# Mutating a minibinder against a DUF2007 domain-containing protein

The target is a DUF2007 domain-containing protein from Cyanobacteriota.

Target sequence: MSWITLKTTKARWEAELMQQILASHSIPSRVIDIGMGIYFGQGSQCALQVRGQDRWTALLLLSPPEDN

Starting binder, the first baseline: SYLLEVKALLKEMQKLLREIKKVARKLKKKGTKEALSAAKKAVYAGESIIGAFKKAAPKMSDEQAAAVGRETVQSLINLKNIAERVLAAQ

Predicted starting complex, target first:
Amino acid sequence: MSWITLKTTKARWEAELMQQILASHSIPSRVIDIGMGIYFGQGSQCALQVRGQDRWTALLLLSPPEDN
Amino acid sequence: SYLLEVKALLKEMQKLLREIKKVARKLKKKGTKEALSAAKKAVYAGESIIGAFKKAAPKMSDEQAAAVGRETVQSLINLKNIAERVLAAQ
Repeated sequence: MSWITLKTTKARWEAELMQQILASHSIPSRVIDIGMGIYFGQGSQCALQVRGQDRWTALLLLSPPEDN
Repeated sequence: SYLLEVKALLKEMQKLLREIKKVARKLKKKGTKEALSAAKKAVYAGESIIGAFKKAAPKMSDEQAAAVGRETVQSLINLKNIAERVLAAQ
């Protein structure tokens, strides 16, 4: 039942797109703003989180976008 | 009837996908790395969302499929809005 970070993204819009894909498959997810740290470096801005039990299903659903 | 509603919702989903593809073409014309990535991901997400509905709907009652279909249309609207926000920022 714990939330795990599935992916980190540079921009919130990337995580929001993934969230819509997961929602269409009835997978709960949340987007966590990593905050001000990104203003001082090249770090990721958002974390997309799912429940641990959904990790592999969610990864399969999201795999192609970065490579296509 | 709920069956007629499901058919109308599917037609609306395809219309929204065409609109998302139009936004994706505008993003590609911008040519930035972010815009090209957003174009590819938005189309993929739209196709994935519609595909999920098409796979799930035959396993549901017509009433249930209409309810899920309304949510699916909203997800595609959200997706289009996200893509448009990225385009406006380019």

Every structure and every effect on binding described here is a computed prediction rather than a measurement.

## 1. p.Tyr44Asn + p.Leu79Lys

Is the candidate with p.Tyr44Asn + p.Leu79Lys predicted to bind better or worse than the baseline?

Far worse. In the baseline, Tyr44 on binder helix 2 rests against target Ile21 and Pro65 and hydrogen-bonds to the backbone of target Leu61, while Leu79 on helix 3 meets target Leu17. The candidate cannot be placed reliably on the target. Polar replacements probably suit these nonpolar partners poorly, but either mutation could be responsible.

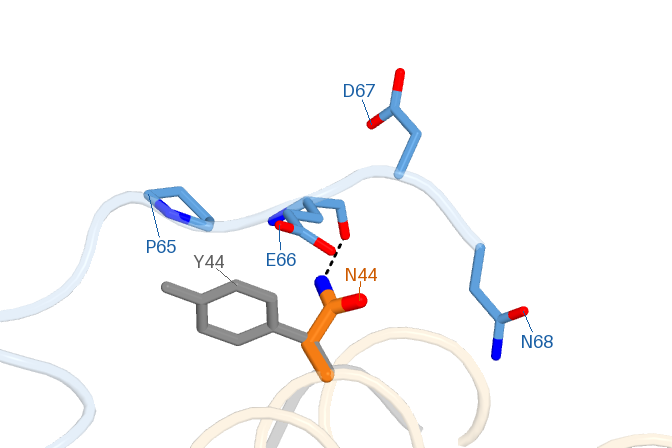
Binder p.Tyr44Asn near target Pro65, Glu66, Asp67 and Asn68, with the old binder laid onto the new pose, the old side chain gray, the new one orange and target residues blue. In every panel, a dashed line is a polar contact in that particular model; the text counts only contacts that most of the models share.

## 2. p.Val86Leu

Which direction does predicted binding move with p.Val86Leu?

Sharply downward. Val86 on binder helix 3 sits against target Trp13, and with leucine no dependable complex emerges. Both side chains are hydrophobic, so the likely problem is fitting a longer, differently branched one beside the tryptophan ring.

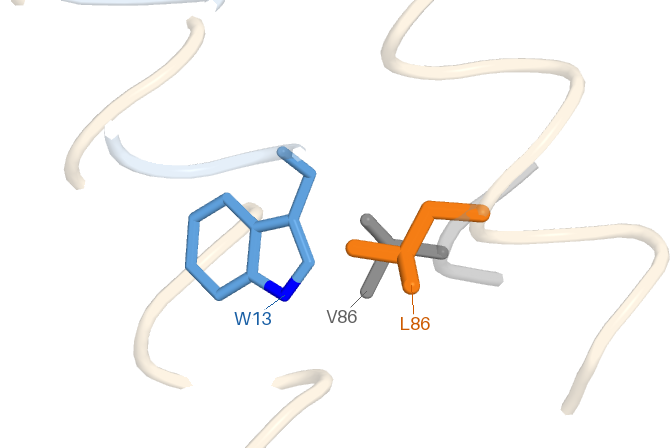
Binder p.Val86Leu beside target Trp13.

## 3. p.Ile49His + p.Asn78Glu

Is p.Ile49His + p.Asn78Glu expected to make the binder stick better?

No, predicted binding is much worse. Ile49 on binder helix 2 normally lies against target Gln20 and Ser24, and Asn78 on helix 3 hydrogen-bonds to the same glutamine. The candidate's placement is uncertain. Disruption around target Gln20 is plausible, though this pairing cannot separate the two effects.

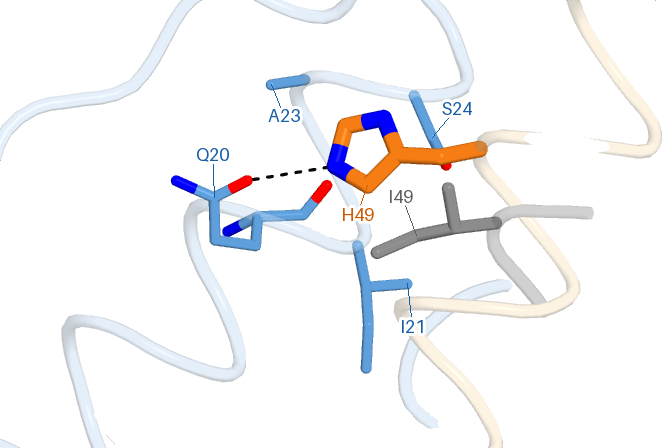
Binder p.Ile49His with target Gln20, Ile21, Ala23 and Ser24.

## 4. p.Lys40Gln

Is p.Lys40Gln bad news for predicted binding?

No, it is neither good nor bad, and the baseline stays. Lys40 on binder helix 2 only grazes target Pro65 and Asn68, and glutamine makes no lasting contact. The positive charge appears to contribute little here.

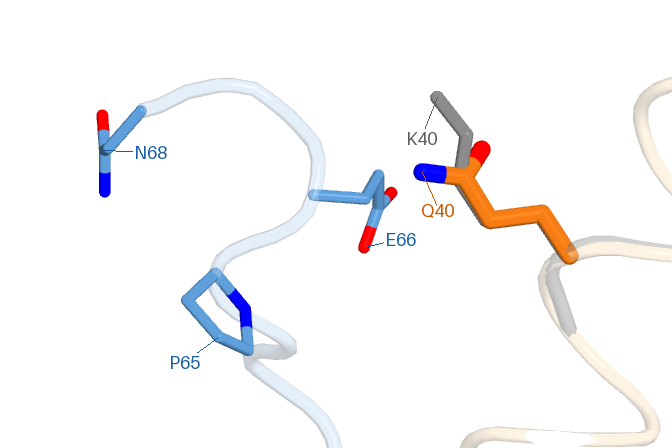
Binder p.Lys40Gln near target Pro65, Glu66 and Asn68.

## 5. p.Lys41Trp

Weaker or stronger in the prediction: the binder with p.Lys41Trp?

Much stronger, and this candidate becomes the baseline. Lys41 on binder helix 2 touches target Trp13 and Pro65 and forms a salt bridge with Glu14. Tryptophan trades these partners for target Leu17, Met18, Ile21, Leu62 and Pro64. Covering that hydrophobic patch with a broad ring probably outweighs the lost charge pair.

Nearby, binder Ala45 gains contact with target Leu17 while binder Ile82 loses it, and binder Ser48 gains a hydrogen bond to target His25.

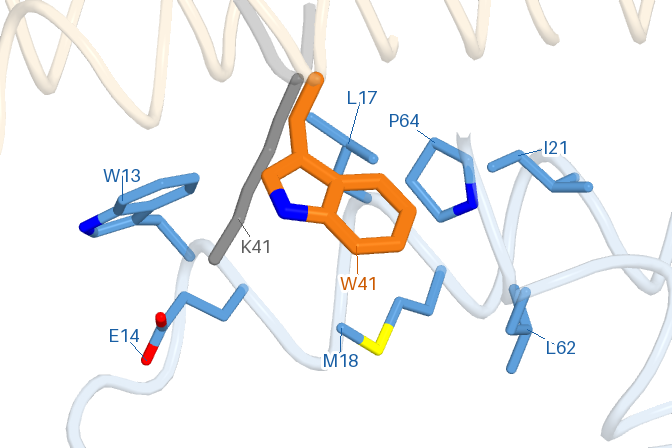
Binder p.Lys41Trp among target Trp13, Glu14, Leu17, Met18, Ile21, Leu62 and Pro64.

## 6. p.Ala45Ser

Good or bad for predicted binding: p.Ala45Ser?

Very bad. Ala45 on binder helix 2 nestles against target Leu17 and Ile21, and the serine candidate has no convincing bound arrangement. Serine adds little bulk, but its hydroxyl would probably be buried among nonpolar groups without a hydrogen-bond partner.

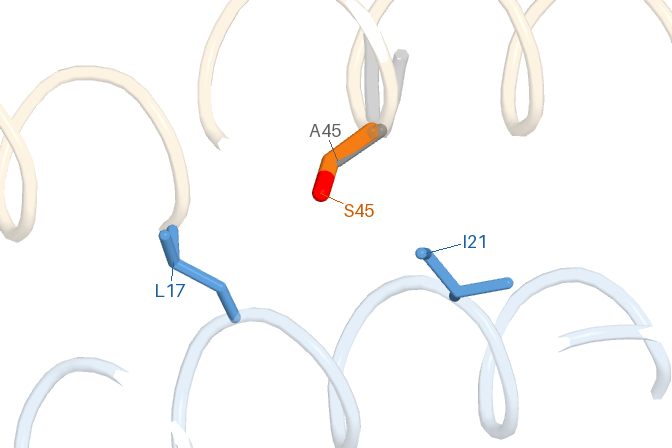
Binder p.Ala45Ser beside target Leu17 and Ile21.

## 7. p.Glu34Val + p.Arg85Asn

Is the candidate with p.Glu34Val + p.Arg85Asn predicted to bind better or worse than the baseline?

Neither; it is about the same and is not kept. Glu34 on binder helix 2 leans on target Trp13 and hydrogen-bonds to it, whereas valine only brushes it. On helix 3, replacing Arg85 removes a salt bridge to target Glu16. These polar links may be dispensable, or offset by new contacts of binder Tyr44 with target Leu61 and binder Ile82 with target Leu17.

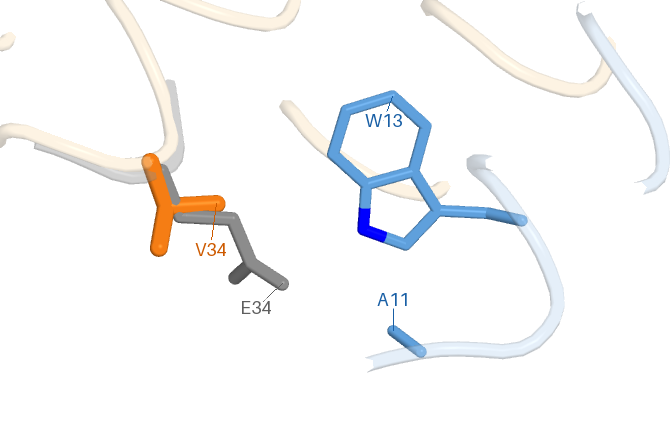
Binder p.Glu34Val near target Ala11 and Trp13.

## 8. p.Ala35Gly

Which direction does computed binding move with p.Ala35Gly?

Nowhere; it stays flat, and alanine remains. Neither residue at this position on binder helix 2 holds a contact with the target. Glycine can loosen a helix, but no such cost shows here.

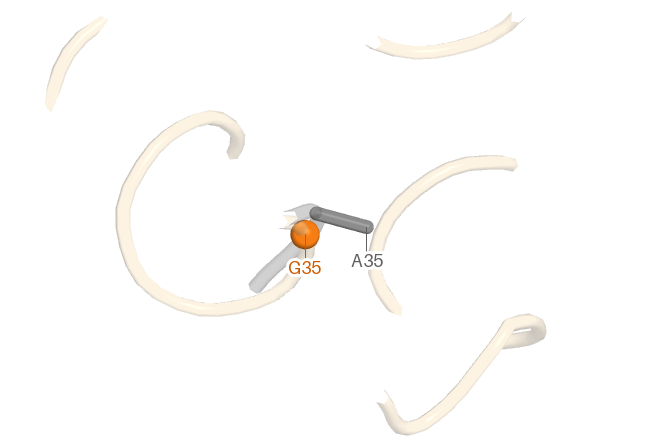
Binder p.Ala35Gly, with no target residue close enough to draw.

## 9. p.Ala38Ile + p.Trp41Val

Does p.Ala38Ile + p.Trp41Val give the binder a better predicted grip?

No, a far worse one. On binder helix 2, Ala38 normally meets target Trp13, and Trp41 covers the patch around target Met18 and Leu62. The candidate yields no trustworthy complex. Valine is probably too small to span that patch, and isoleucine may crowd target Trp13, but neither effect is isolated.

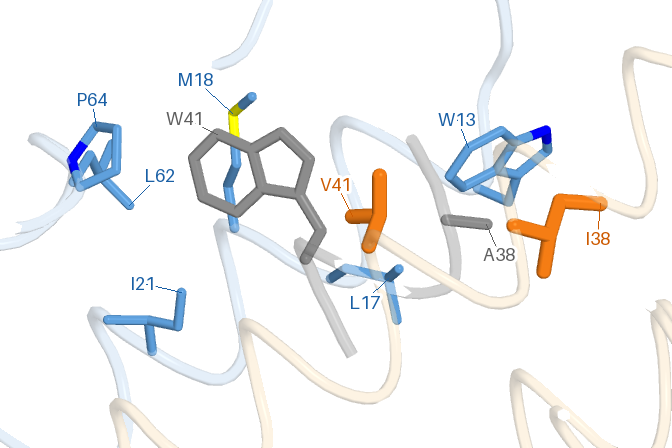
Binder p.Ala38Ile + p.Trp41Val with target Trp13, Leu17, Met18, Ile21, Leu62 and Pro64.

## 10. p.Ala42Tyr

Is p.Ala42Tyr bad news for modelled binding?

Yes, very bad news. Ala42 on binder helix 2 lies just within reach of target Leu17, and tyrosine leaves the binding arrangement unresolved. A large, rigid ring may not fit at this spot.

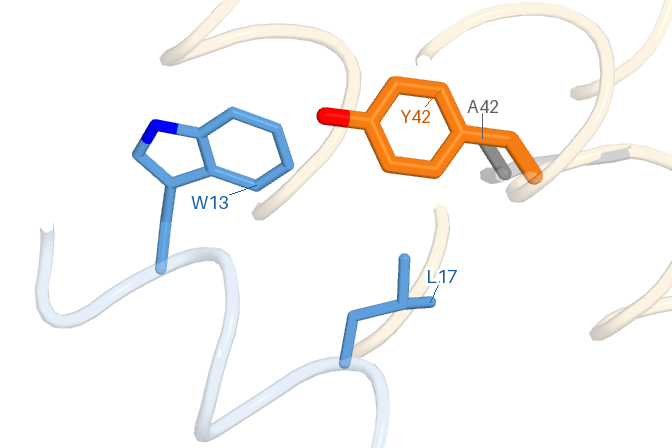
Binder p.Ala42Tyr near target Trp13 and Leu17.

## 11. p.Lys33Gly

Weaker or stronger, as computed: the binder with p.Lys33Gly?

Neither, so the baseline stands. Position 33 on binder helix 2 makes no persistent target contact as lysine or glycine, which probably explains the indifference.

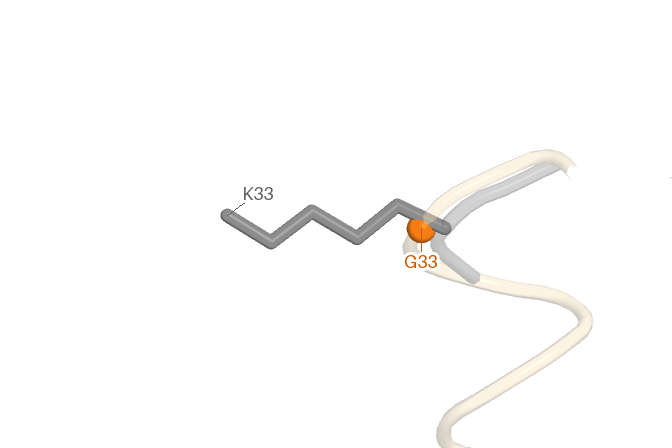
Binder p.Lys33Gly, with no target residue near enough to show.

## 12. p.Ala45Pro

Good or bad for expected binding: p.Ala45Pro?

Bad, by a wide margin. Binder Ala45 fits against target Leu17 and Ile21, but with proline the binder finds no reliable position. Proline lacks the backbone hydrogen that helical bonding needs, so it may distort helix 2 just where it meets the target.

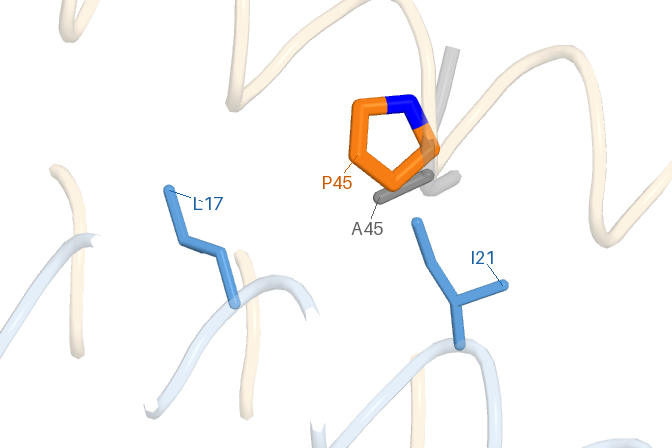
Binder p.Ala45Pro beside target Leu17 and Ile21.

## 13. p.Ala38Leu + p.Tyr44Met

Should we expect p.Ala38Leu + p.Tyr44Met to bind better or worse than the baseline?

Worse; predicted binding drops steeply. Binder Leu38 still touches target Trp13, as alanine does. Binder Met44, however, keeps none of tyrosine's contacts with target Ile21, Pro64 and the Leu61 backbone, and binder Trp41 loses target Leu62. These losses suggest that the tyrosine matters, although Leu38 may share the blame.

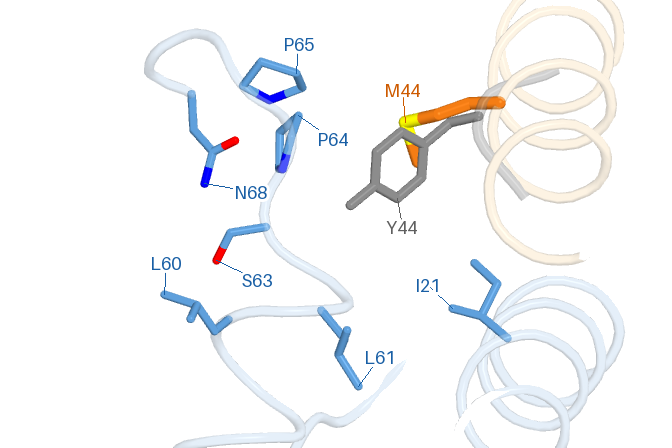
Binder p.Tyr44Met with target residues including Ile21, Leu61, Pro64 and Pro65.

## 14. p.Lys33Pro + p.Ser75Leu

Which direction does predicted binding move with p.Lys33Pro + p.Ser75Leu?

Upward, and both mutations join the baseline. Ser75 on binder helix 3 only skims target Gln20, whereas leucine settles against target Ala23 and Ser24. Binder position 33 still has no stable target contact. Elsewhere, binder Ile82 regains target Leu17, and binder Ser48 loses its hydrogen bond to target His25.

Leucine's added nonpolar surface over small target side chains is the likelier source of the gain, but an indirect contribution from proline cannot be excluded.

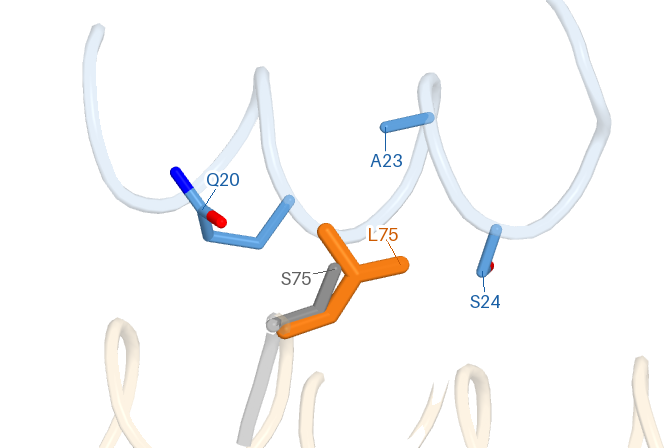
Binder p.Ser75Leu with target Gln20, Ala23 and Ser24.

## 15. p.Leu79Val

Is p.Leu79Val predicted to make the binder stick better?

No, computed binding stays roughly where it was, and leucine is retained. Valine on binder helix 3 keeps the contact with target Leu17 and adds Gln20, while binder Trp41 and Ala45 lose touch with that Leu17. The gain and losses may cancel.

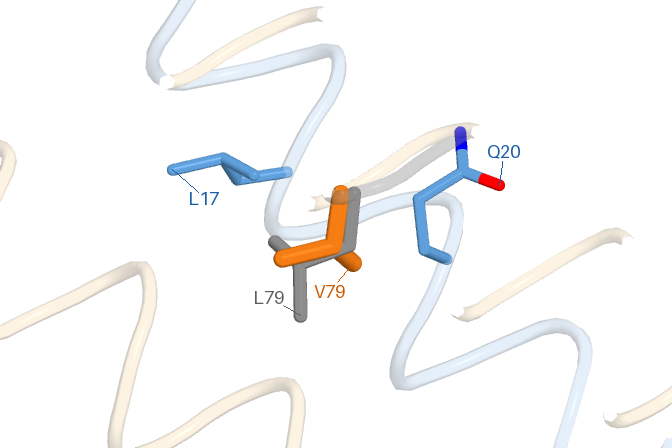
Binder p.Leu79Val beside target Leu17 and Gln20.

## 16. p.Ser37Phe + p.Tyr44Ile

Is p.Ser37Phe + p.Tyr44Ile bad news for predicted binding?

Yes, and the loss is large. Ser37 on binder helix 2 hardly reaches target Trp13, while phenylalanine lies against both Trp13 and Glu14. Binder Ile44 retains target Pro65 but lacks tyrosine's contact with Ile21 and its hydrogen bonds to the Leu61 and Ser63 backbone. Binder Trp41 also loses target Met18. Removing the tyrosine again looks costly, though it is not tested alone.

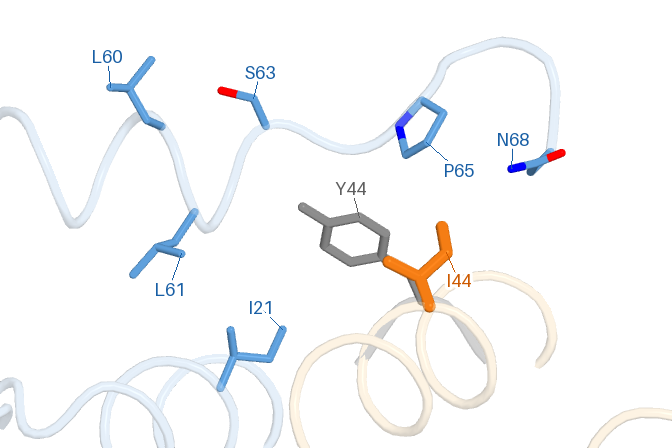
Binder p.Tyr44Ile with target residues including Ile21, Leu61, Ser63 and Pro65.

## 17. p.Ile49His

Weaker or stronger in the prediction: the binder with p.Ile49His alone?

Much weaker. Binder Ile49 rests on target Gln20 and Ser24, and histidine gives no credible bound structure. Its flat, polar ring probably cannot reproduce isoleucine's fit. This mutation may therefore be enough to explain candidate 3, although the baseline has since changed.

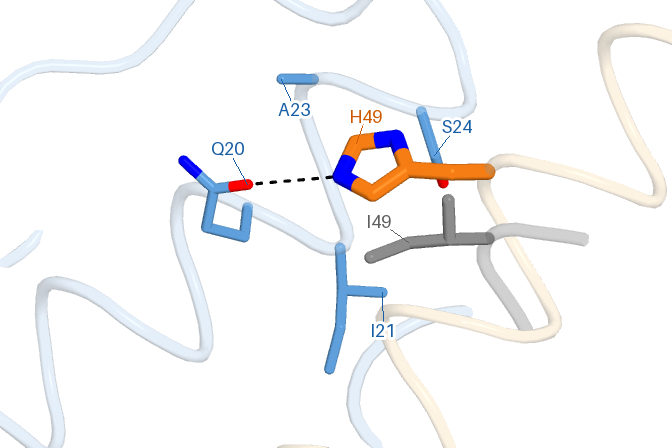
Binder p.Ile49His near target Gln20, Ile21, Ala23 and Ser24.

## 18. p.Arg85Asn

Good or bad for computed binding: p.Arg85Asn alone?

Neither, and arginine stays. Binder Asn85 gives up the salt bridge to target Glu16 and finds no regular partner instead. Together with candidate 7, this suggests the bridge adds little, perhaps because water competes for both charges.

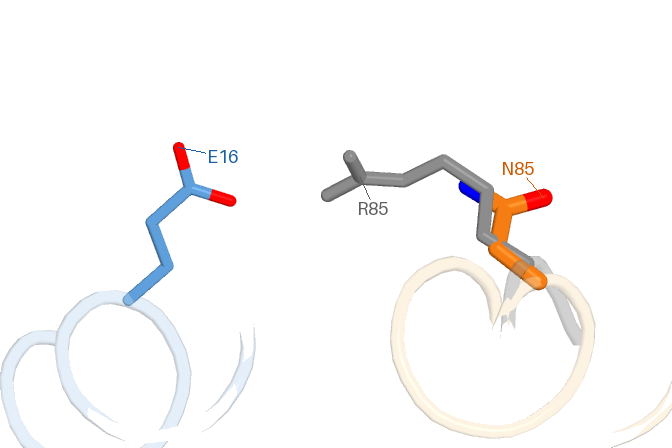
Binder p.Arg85Asn beside target Glu16.

## 19. p.Ala42Gln

Is the candidate with p.Ala42Gln predicted to bind better or worse than the baseline?

About the same, so it is not carried forward. Binder Gln42 makes fuller contact with target Leu17 than alanine does, with no evident benefit. The position thus accepts a longer side chain, and flexible glutamine may avoid crowding that tyrosine's ring cannot.

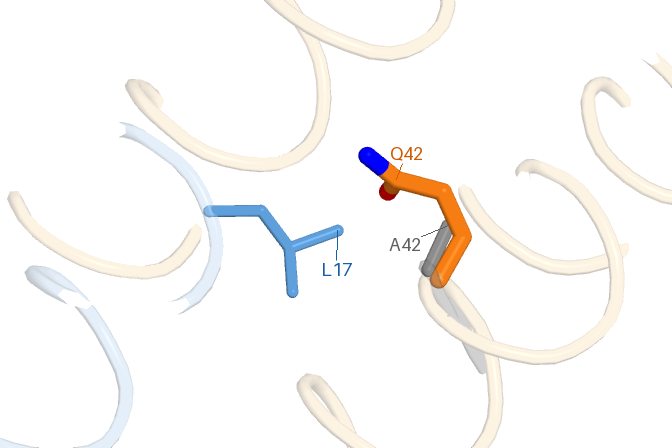
Binder p.Ala42Gln beside target Leu17.

## What this target wants from a binder

The best design overall is candidate 14, which carries p.Lys33Pro + p.Lys41Trp + p.Ser75Leu. It is predicted to bind far better than the start, and its interface is modelled with confidence.

Final sequence: SYLLEVKALLKEMQKLLREIKKVARKLKKKGTPEALSAAKWAVYAGESIIGAFKKAAPKMSDEQAAAVGRETVQLLINLKNIAERVLAAQ

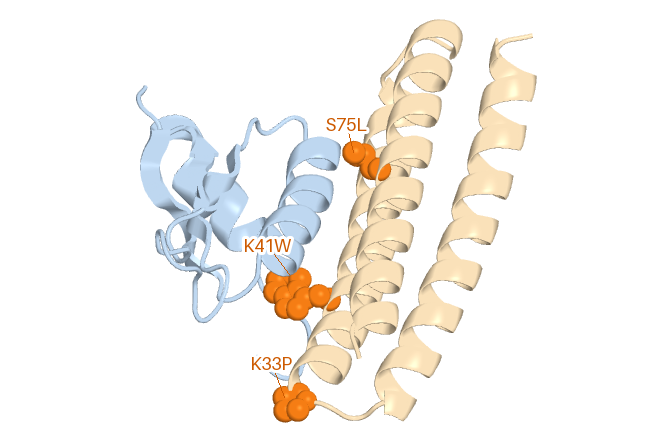
The whole final complex, with the target pale blue, the binder pale orange and the side chains that differ from the start as orange spheres.

The predictions favor a closely fitted, largely hydrophobic face on binder helices 2 and 3. The clearest preference is for tryptophan at binder position 41, covering target Leu17, Met18, Ile21, Leu62 and Pro64. Single mutations also support small, nonpolar Ala45 against target Leu17 and Ile21, aliphatic Ile49 against target Gln20 and Ser24, and compact Val86 against target Trp13.

Paired mutations give less certain support to binder Tyr44, whose ring and hydroxyl offer both packing and hydrogen bonding, to small Ala38 beside target Trp13, and to Leu75 over target Ala23 and Ser24. Binder position 79 accepts leucine or valine. The charges at binder positions 33, 34, 40 and 85 appear to matter little.

On the binder, the predictions argue against serine or proline at 45, histidine at 49, a bulky ring at 42 and even the modest enlargement to leucine at 86. They favor covering the target's nonpolar surface with side chains of matching size over preserving salt bridges.